# Reviewing a minibinder for a Pseudomonas lytic transglycosylase

The binder covered a surface of Pseudomonas soluble lytic murein transglycosylase where aromatic side chains and prolines, mostly on strands and loops, lay beside charged helical residues. All structures were computed, and each mutation's effect was inferred from those predictions rather than measured.

Target sequence: MKPFIIALALCGVCSAVEAEMPPPAYQRAGLQGGVPPAVLYAVAKVESNFKIKIGTYPWPWTLNIKGQGYFFATRGEACEAALKGLQQHGKYGVDIGLTQQNWGWVGSQHYAHPCDALSPNDNLQTAAIELRKCFEKEGDWVRAAGCYHRPAGGEPARRYRAIFNKRYIQVIGGN

Starting binder, 65 residues: MKFFKSNSNSKDKKVNKKRMKELRKMIDKVAASISKPSKLGLFVLALKVLAKLGVIDYEILEALE

Predicted structure:
């Protein structure tokens, strides 16, 4: 029997994954809004989870229309779909952009036009404002993320906190 | 007289789904053909290449820069 097998297995299992540095846009919006960039980035990864072979990343041209998720190649296509979704399902029926801002609850307080919520920088800035408000209420960023997703709380907020925390740990790395 | 199909037609869901499937393939192909130290770096560079080729809009890069 070879005594070296145990050492290799333990080393492989204990390996930490590399931290995923938030892109510069998240650093700017997070710092401006008093939100850790890693928190903001983790929220975006949960909300607009665009999957490819090498991973899952936020996608700015993302909508949820009455519970169904859609990705678009261009802002113009996303804008057209958002306006149709709002016409068909009302102001609460569409979540818009990188951080999935509900038009009725959030977007309409920050933007004159629904398609303005697709702007990557403006969407992140608004999300930081709303996350900061939630943090001031909750006292901790995991609970703030739950509040961002479901202000009413309950099982949906608890489930979101678990998903958020998993993504947040991945963003800041296993160091 | 010719009629151009409106890009806002009700058939857009099926066309969009196919378009996004093809876009994912393009991103995967570009990411597989380049070398970067991180997976996020591969994704960012793949999007930059596709935006330069006119496959996606440049504005998407505002979320990355």
């Amino acid at each position: 029997m070879k005594p070296f097998i145990i050492a290799l297995a333990l080393c492989g299992v204990c390996s930490a994954v590399e931290a995923e540095m938030p892109p510069p846009a998240y650093q700017r919006a997070g710092l401006q809004g008093g939100v850790p960039p890693a928190v903001l980035y983790a929220v975006a990864k949960v909300e607009s989870n665009f999957k490819i072979k090498i991973g899952t990343y936020p996608w700015p041209w993302t909508l949820n229309i009455k519970g169904q998720g859609y990705f678009f190649a261009t802002r113009g296509e996303a804008c057209e779909a958002a306006l149709k979704g709002l016409q068909q399902h009302g102001k609460y029926g569409v979540d818009i952009g990188l951080t999935q801002q509900n038009w009725g609850w959030v977007g309409s307080q920050h933007y004159a036009h629904p398609c303005d919520a697709l702007s990557p920088n403006d969407n992140l800035q608004t999300a930081a404002i709303e996350l900061r408000k939630c943090f001031e209420k909750e006292g901790d960023w995991v609970r703030a993320a739950g509040c961002y997703h479901r202000p009413a709380g309950g099982e949906p907020a608890r489930r979101y906190r678990a998903i958020f925390n998993k993504r947040y740990i991945q963003v800041i790395g296993g160091n | 007289m010719k009629f151009f199909k409106s890009n806002s037609n009700s058939k857009d869901k099926k066309v969009n789904k196919k378009r996004m499937k093809e876009l994912r393939k393009m991103i995967d192909k570009v990411a597989a053909s380049i070398s970067k130290p991180s997976k996020l770096g591969l994704f960012v560079l793949a999007l930059k290449v596709l935006a330069k080729l006119g496959v996606i809009d440049y504005e998407i890069l505002e979320a990355l820069e």

The binder's three helices gathered around the target's Trp59, reaching Phe50 and Ile52 on one side and Trp61 and Arg75 on the other. Each variant was built on, and compared with, the working design, the best one so far.

## N9Q, F43W, L64Q

Binder Phe43, in helix 2, lay against target Phe50, Ile52, Tyr57 and Trp59, while Asn9 grazed target Lys84 and Leu64 brushed target Pro23 to Ala25. All told, this variant was predicted to bind far more weakly. The binder shifted, Gln9 hydrogen-bonded to target Gln88, and its Trp43 and Gln64 found no lasting partners. Tryptophan may have been too bulky for the site.

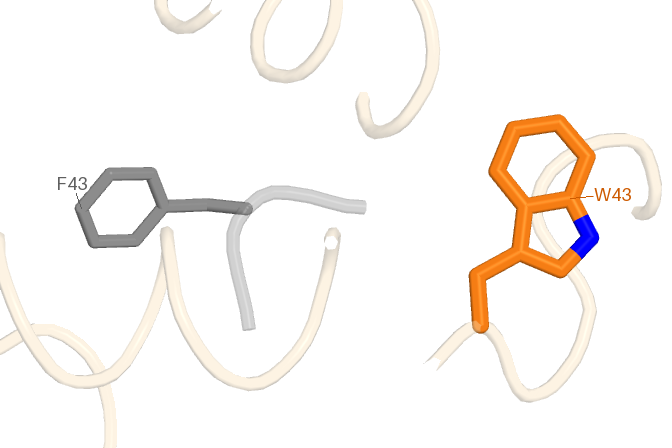
F43W, with the old binder overlaid on the new pose, the old side chain gray and the new orange; target residues, blue in close-ups, are too distant to appear. The close-ups each come from a single predicted structure, whose polar contacts are dashed; a bond that most other predictions lack is treated as absent in the text.

## F43M, E59D, E65Y

Besides Phe43, this variant replaced binder Glu59, which rested on target Trp61 and salt-bridged Arg75, and Glu65, whose backbone bonded to target Ala25 and Arg28. Predicted affinity fell sharply. No reliable pose emerged; losing an aromatic ring and shortening the acid were both plausible costs.

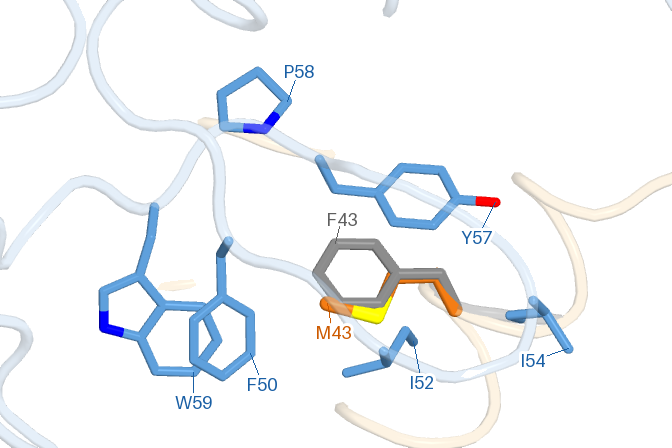
F43M among target Phe50, Ile52, Tyr57 and Trp59.

## L40M, D57I, A63K

Binder Leu40 touched target Glu20, Pro23 and Tyr57, and Ala63 met target Leu98 and Pro120. The binder's loop residue Asp57 lay against target Thr74 and hydrogen-bonded to Trp61 and the Arg75 backbone. Modelled binding deteriorated greatly. The binder could not be placed confidently, perhaps partly because isoleucine's side chain cannot accept hydrogen bonds.

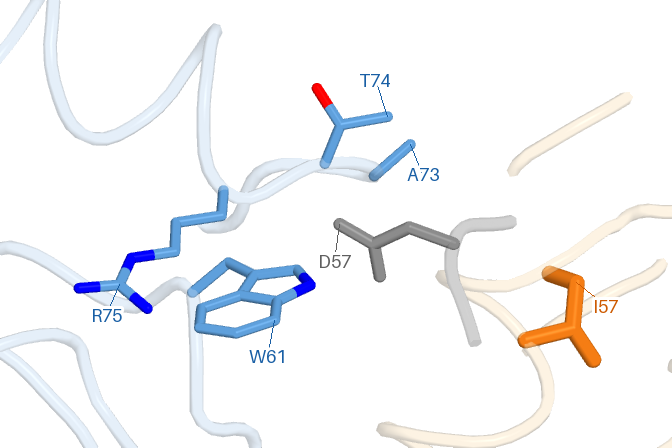
D57I, overlaid on the earlier pose, near target Trp61, Thr74 and Arg75.

## D28T, L47R, E65K

Binder Asp28 bonded to the target's Lys53 backbone, Leu47 leaned on target Trp59, and Glu65 made the backbone bonds described above. These mutations were expected to make binding much weaker. The pose was uncertain, though a charge at Leu47's hydrophobic contact was one possible cause.

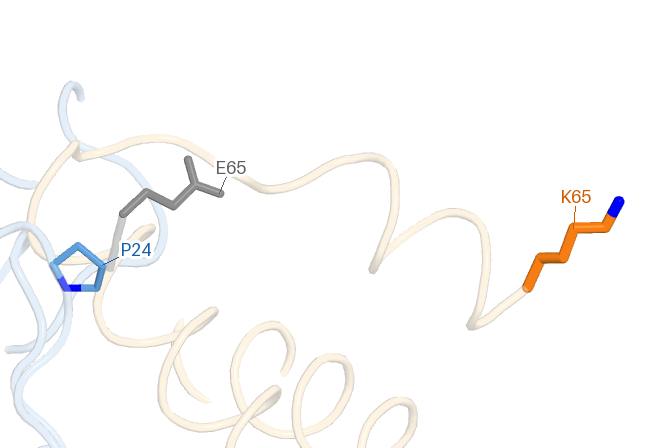
E65K, overlaid on the earlier pose, near target Pro24.

## F4W, R24K, E65R

Binder Phe4 had no consistent partner, Arg24 in helix 1 lay along target Phe50 and Ile52 and bonded to the Lys51 backbone, and Glu65 ended the chain. With these mutations, the binder appeared in the predictions to outbind the working design, and replaced it. Lys24 and Arg65 kept their predecessors' contacts and Trp4 stayed free. Binder Lys17 gained target Tyr70 while some helix 1 packing disappeared, so the contacts did not explain the gain.

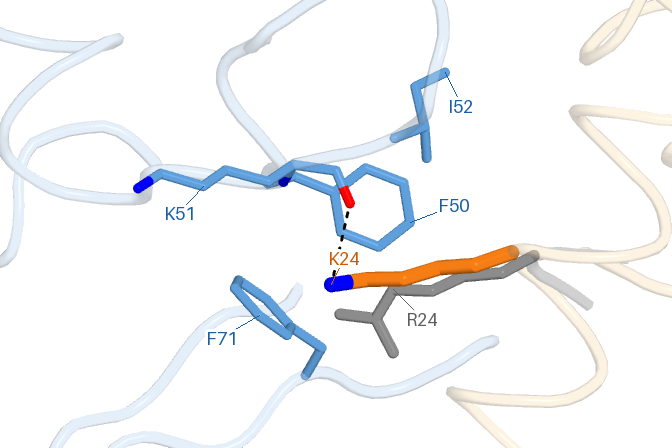
R24K beside target Phe50, Lys51 and Ile52.

## R19N, D57V, I60L

Binder Arg19 salt-bridged target Glu77, Asp57 bonded to target Trp61 and Arg75, and Ile60 sat on target Trp59, Pro60 and Trp61. Overall, the variant was computed to bind far more weakly. No dependable pose was found. Removing both a salt bridge and the aspartate's hydrogen bonds probably contributed.

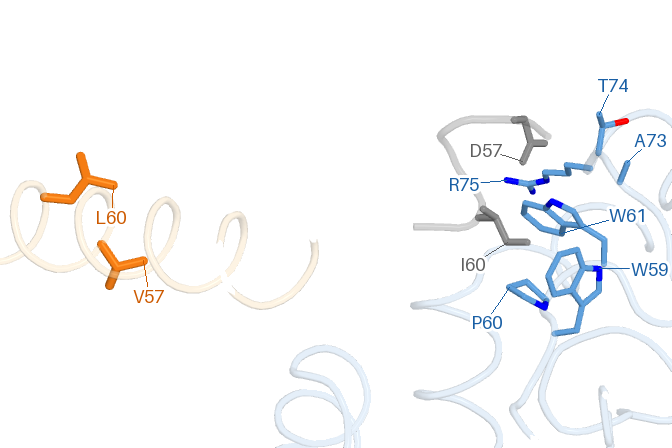
D57V and I60L, overlaid on the earlier pose, near target Trp59, Trp61 and Arg75.

## K13P, I27L

In binder helix 1, Lys13 touched target Tyr70 and Ile27 touched target Phe50 and Trp59. Predicted affinity rose, and both mutations were carried forward. Pro13 still met Tyr70, while Leu27 traded Trp59 for Ile52. Binder Leu23, Ala31 and Ile56 also gained contacts, suggesting a snugger fit that could be credited to neither mutation alone.

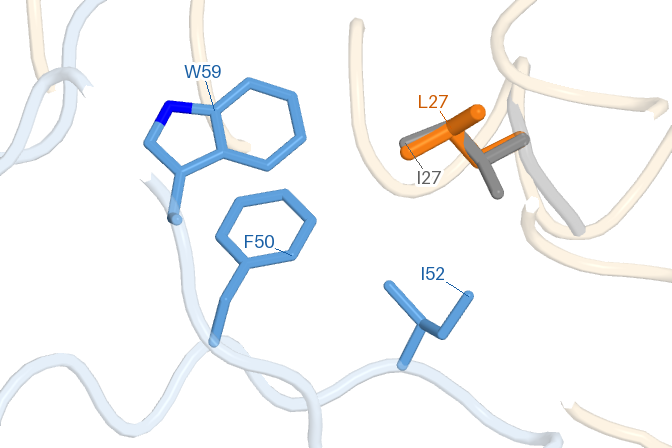
I27L beside target Phe50, Ile52 and Trp59.

## K36E, S38T, L64F

In a binder loop, Lys36 was free and Ser38 skimmed target Glu18; in helix 3, Leu64 touched target Pro23. Modelled binding improved, making this the working design. Glu36 and Thr38 held nothing consistently, but Phe64 spanned target Pro23 and Pro58, and binder Ala63 gained a backbone bond to target Tyr26. Aromatic rings stack well on proline, a plausible contribution that was not isolated.

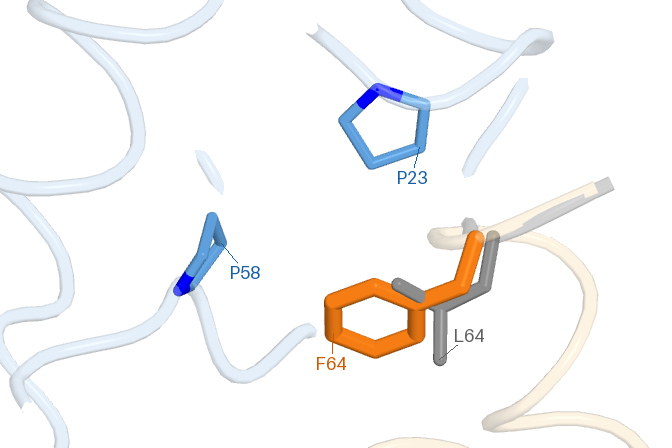
L64F with target Pro23 and Pro58.

## K11R, L47E, A63Q

Binder Lys11 salt-bridged target Glu80, Leu47 covered target Trp59, and Ala63 nestled against target Pro60 and Leu98. The changes were expected to weaken binding greatly. In a shifted pose, Arg11 bonded to target Gln88, the Gln63 backbone bonded to target Asn121, and Glu47 lost hold. Polar groups probably suited the hydrophobic sites at 47 and 63 poorly.

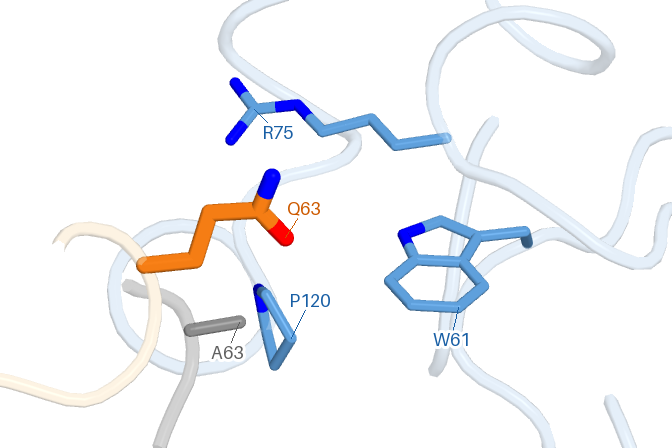
A63Q, with the old binder overlaid on the new pose, near target Trp61, Arg75 and Pro120.

## N7E, K39R, A63E

Binder Asn7 grazed target Glu77, the Lys39 backbone bonded to target Tyr57, and Ala63 occupied its small site. This variant appeared to fall far short of the working design in predicted binding. Glu7 was free, and Arg39 kept its bond and added target Ile54. Glu63 retained its packing but lost the Tyr26 bond, and the binder's Asp57 bond and Ile60 packing on target Trp61 disappeared. A larger, charged residue at 63 may have dislodged this end.

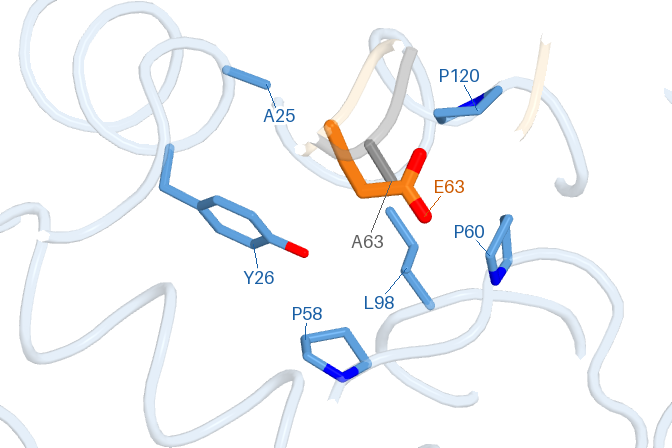
A63E among target Tyr26, Pro60 and Leu98.

## M20W, F43Y, E59V

Binder Met20 lay against target Trp59, Phe71, Phe72 and Ala73, Phe43 filled the aromatic patch, and Glu59 paired with target Arg75. Altogether, predicted binding was far weaker. The pose was unresolved; crowding at 20 or 43 and the missing acid were all candidates.

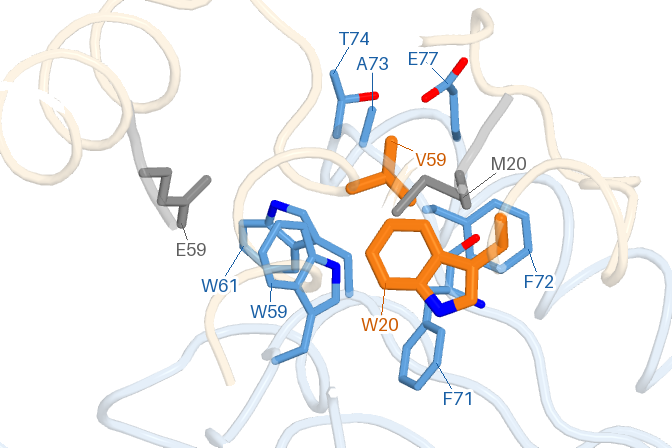
M20W and E59V, overlaid on the earlier pose, near target Trp59, Trp61 and Phe72.

## K17T, E59W

Binder Lys17 rested on target Tyr70, and Glu59 on target Trp61 and Arg75. Computed affinity dropped steeply. The binder docked differently, with Thr17 at target Phe71 and Phe72 and its new tryptophan among target Ala25, Pro60, Leu98 and Pro120. That packing apparently could not replace the arrangement around the salt bridge.

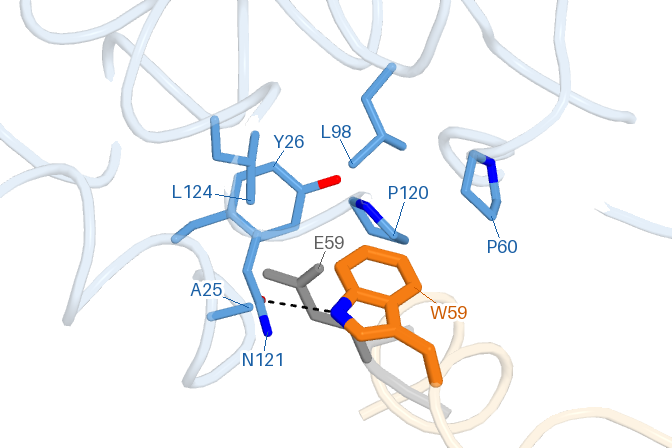
E59W, with the old binder overlaid on the new pose, among target Ala25, Pro60, Leu98 and Pro120.

## S6Q, P13K, V55I

Binder Ser6 was free, Pro13 now only brushed target Tyr70, and Val55 skimmed target Ala73. Modelled binding held about steady, so the working design stayed. Lys13 settled on Tyr70 and binder Asp12 salt-bridged target Lys84, while Gln6 and Ile55 changed little. These positions seemed peripheral.

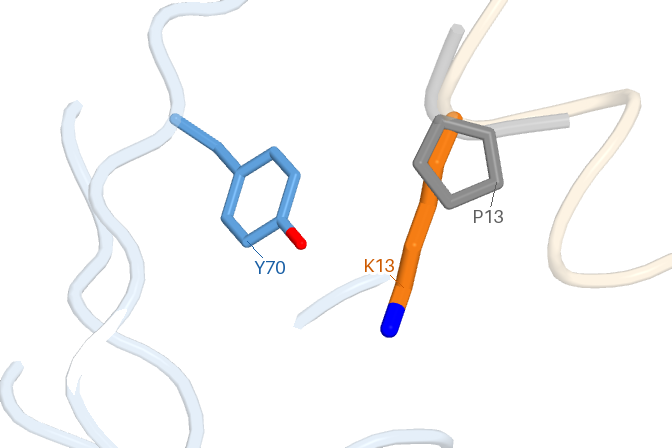
P13K beside target Tyr70.

## E62K, R65K

Binder Glu62 touched target Pro120, and the Arg65 backbone bonded to target Arg28. This pair was expected to make binding much weaker. The pose moved and neither lysine kept a contact. Since the old contacts involved no salt bridge, they offered no clear explanation.

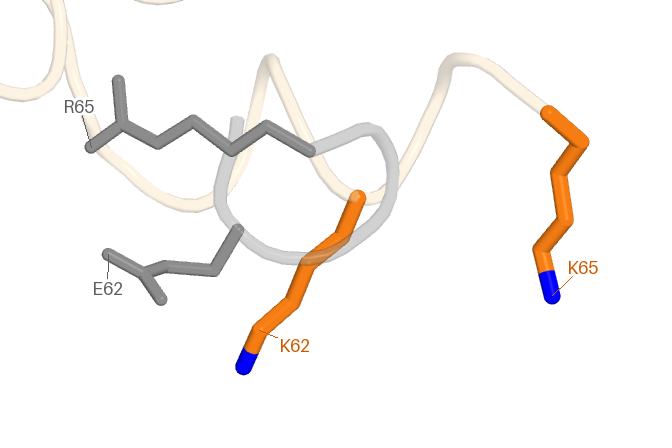
R65K and E62K, with the old binder overlaid on the new pose and no target residue near enough to draw.

## D57S, E59I, R65H

Binder Asp57 and Glu59 both engaged target Trp61 and Arg75, and Arg65 held target Arg28 through its backbone. The variant appeared to underperform the working design badly in predicted binding. It had no trustworthy pose, plausibly because both acids facing Arg75 were gone.

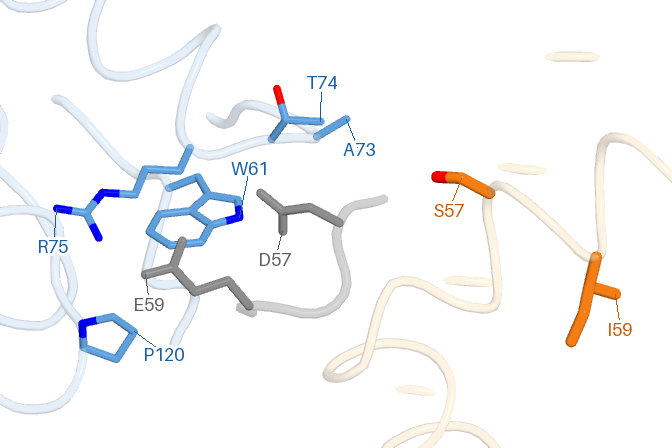
D57S and E59I, overlaid on the earlier pose, near target Trp61 and Arg75.

## M20I, K39P, R65Q

Binder Met20 bridged target Trp59 and the Phe71 to Ala73 stretch, while Lys39 and Arg65 bound through their backbones. All told, predicted binding was about the same, and nothing was carried forward. Ile20 kept target Phe71 and Phe72, with binder Leu27 picking up Trp59. Pro39 and Gln65 preserved the backbone bonds, probably why they were tolerated.

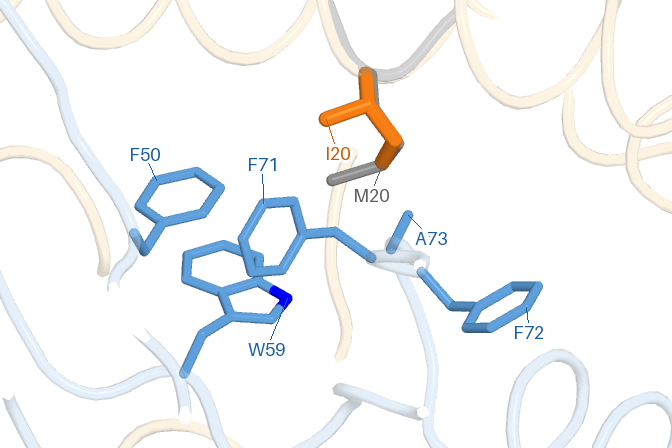
M20I near target Trp59, Phe71 and Phe72.

## K24F, E59W, F64L

Binder Lys24 lay along target Phe50, Ile52 and Phe71 and bonded to the Lys51 backbone. Glu59 held target Arg75, and Phe64 covered target Pro23 and Pro58. Predicted affinity fell a long way. No convincing pose formed. Leucine had served at 64 before, so suspicion fell more on the polar bonds removed at 24 and 59.

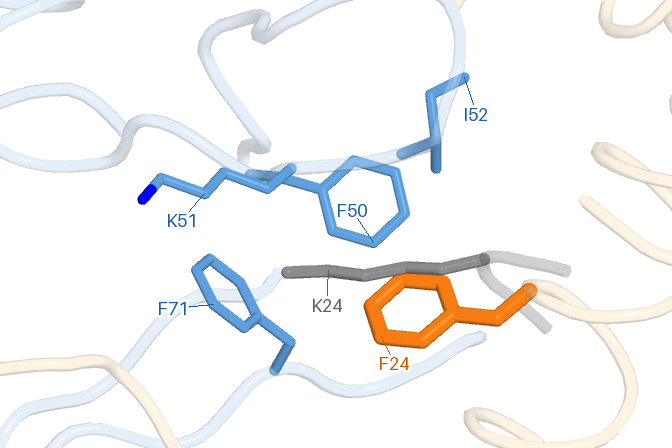
K24F near target Phe50, Lys51, Ile52 and Phe71.

## K39R, E62R

The binder's Lys39 backbone bonded to target Tyr57, and Glu62 touched target Pro120. Modelled binding was essentially unchanged, and the working design remained. Both arginines kept those contacts. This suggested that 62 needed no acid, and that K39R had not driven the loss when it accompanied N7E and A63E.

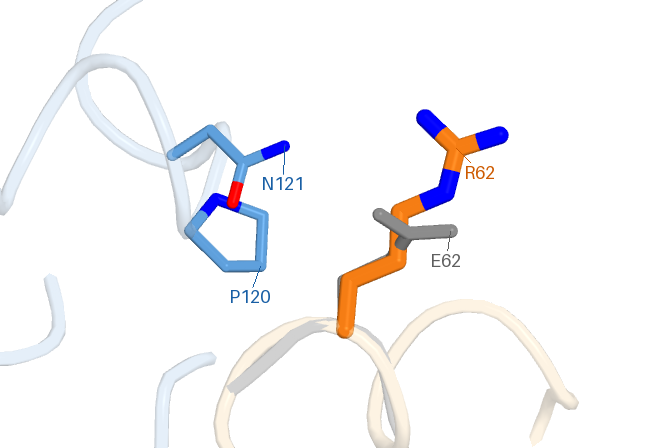
E62R beside target Pro120 and Asn121.

## K11N, L27I

Binder Lys11 paired with target Glu80, and Leu27 touched target Phe50 and Ile52. The mutations were expected to make little difference to binding and were not kept. Asn11 bonded to target Tyr70 and Ala81, perhaps offsetting the lost salt bridge, while Ile27 swapped target Ile52 for Trp59.

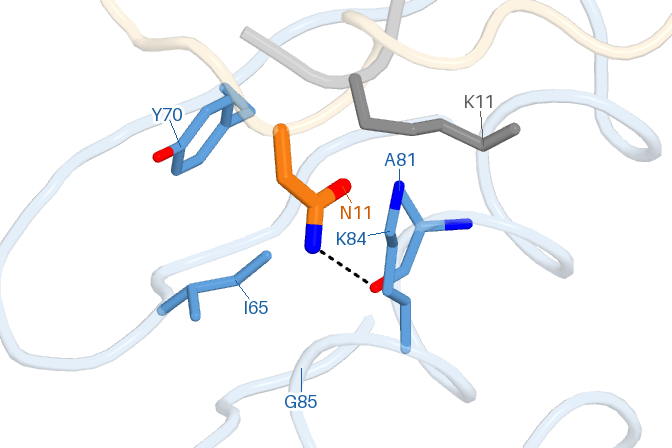
K11N, with the old binder overlaid on the new pose, near target Tyr70, Ala81 and Lys84.

## The resulting design

The best design carried F4W, K13P, R24K, I27L, K36E, S38T, L64F and E65R. Its interface was modelled confidently, and it was predicted to bind far better than the starting binder.

Final sequence: MKFWKSNSNSKDPKVNKKRMKELKKMLDKVAASISEPTKLGLFVLALKVLAKLGVIDYEILEAFR

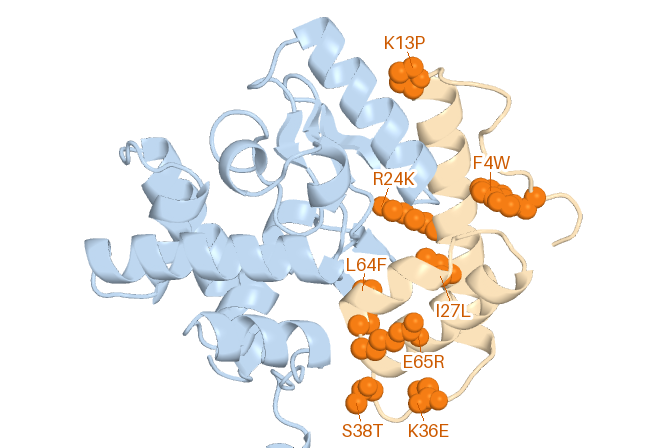
The final complex, with the target pale blue, the binder pale orange and the mutated side chains as orange spheres.

## What the predictions favor

The predictions favored hydrophobic cover for the target's Phe50, Ile52, Tyr57 and Trp59: binder Phe43 and Leu47, supported by methionine or isoleucine at 20 and leucine or isoleucine at 27. At the target's Trp61 and Arg75, they favored binder Asp57 and Glu59, with Ile60 alongside. They also favored a small Ala63, Phe64 against the target's prolines, and lysine or arginine at 24 to reach the target's Lys51 backbone.

Every variant replacing binder Phe43, Leu47, Asp57, Glu59 or Ala63 had far weaker predicted binding. Those mutations always came with others, so individual blame remained an inference, but the predictions argued against removing either acid, altering the ring at 43, or putting polar residues at 47 or 63. Binder positions 11, 13 and 39 looked more forgiving. At 62 and 65, arginine appeared acceptable, whereas lysine occurred only in variants predicted to bind much more weakly.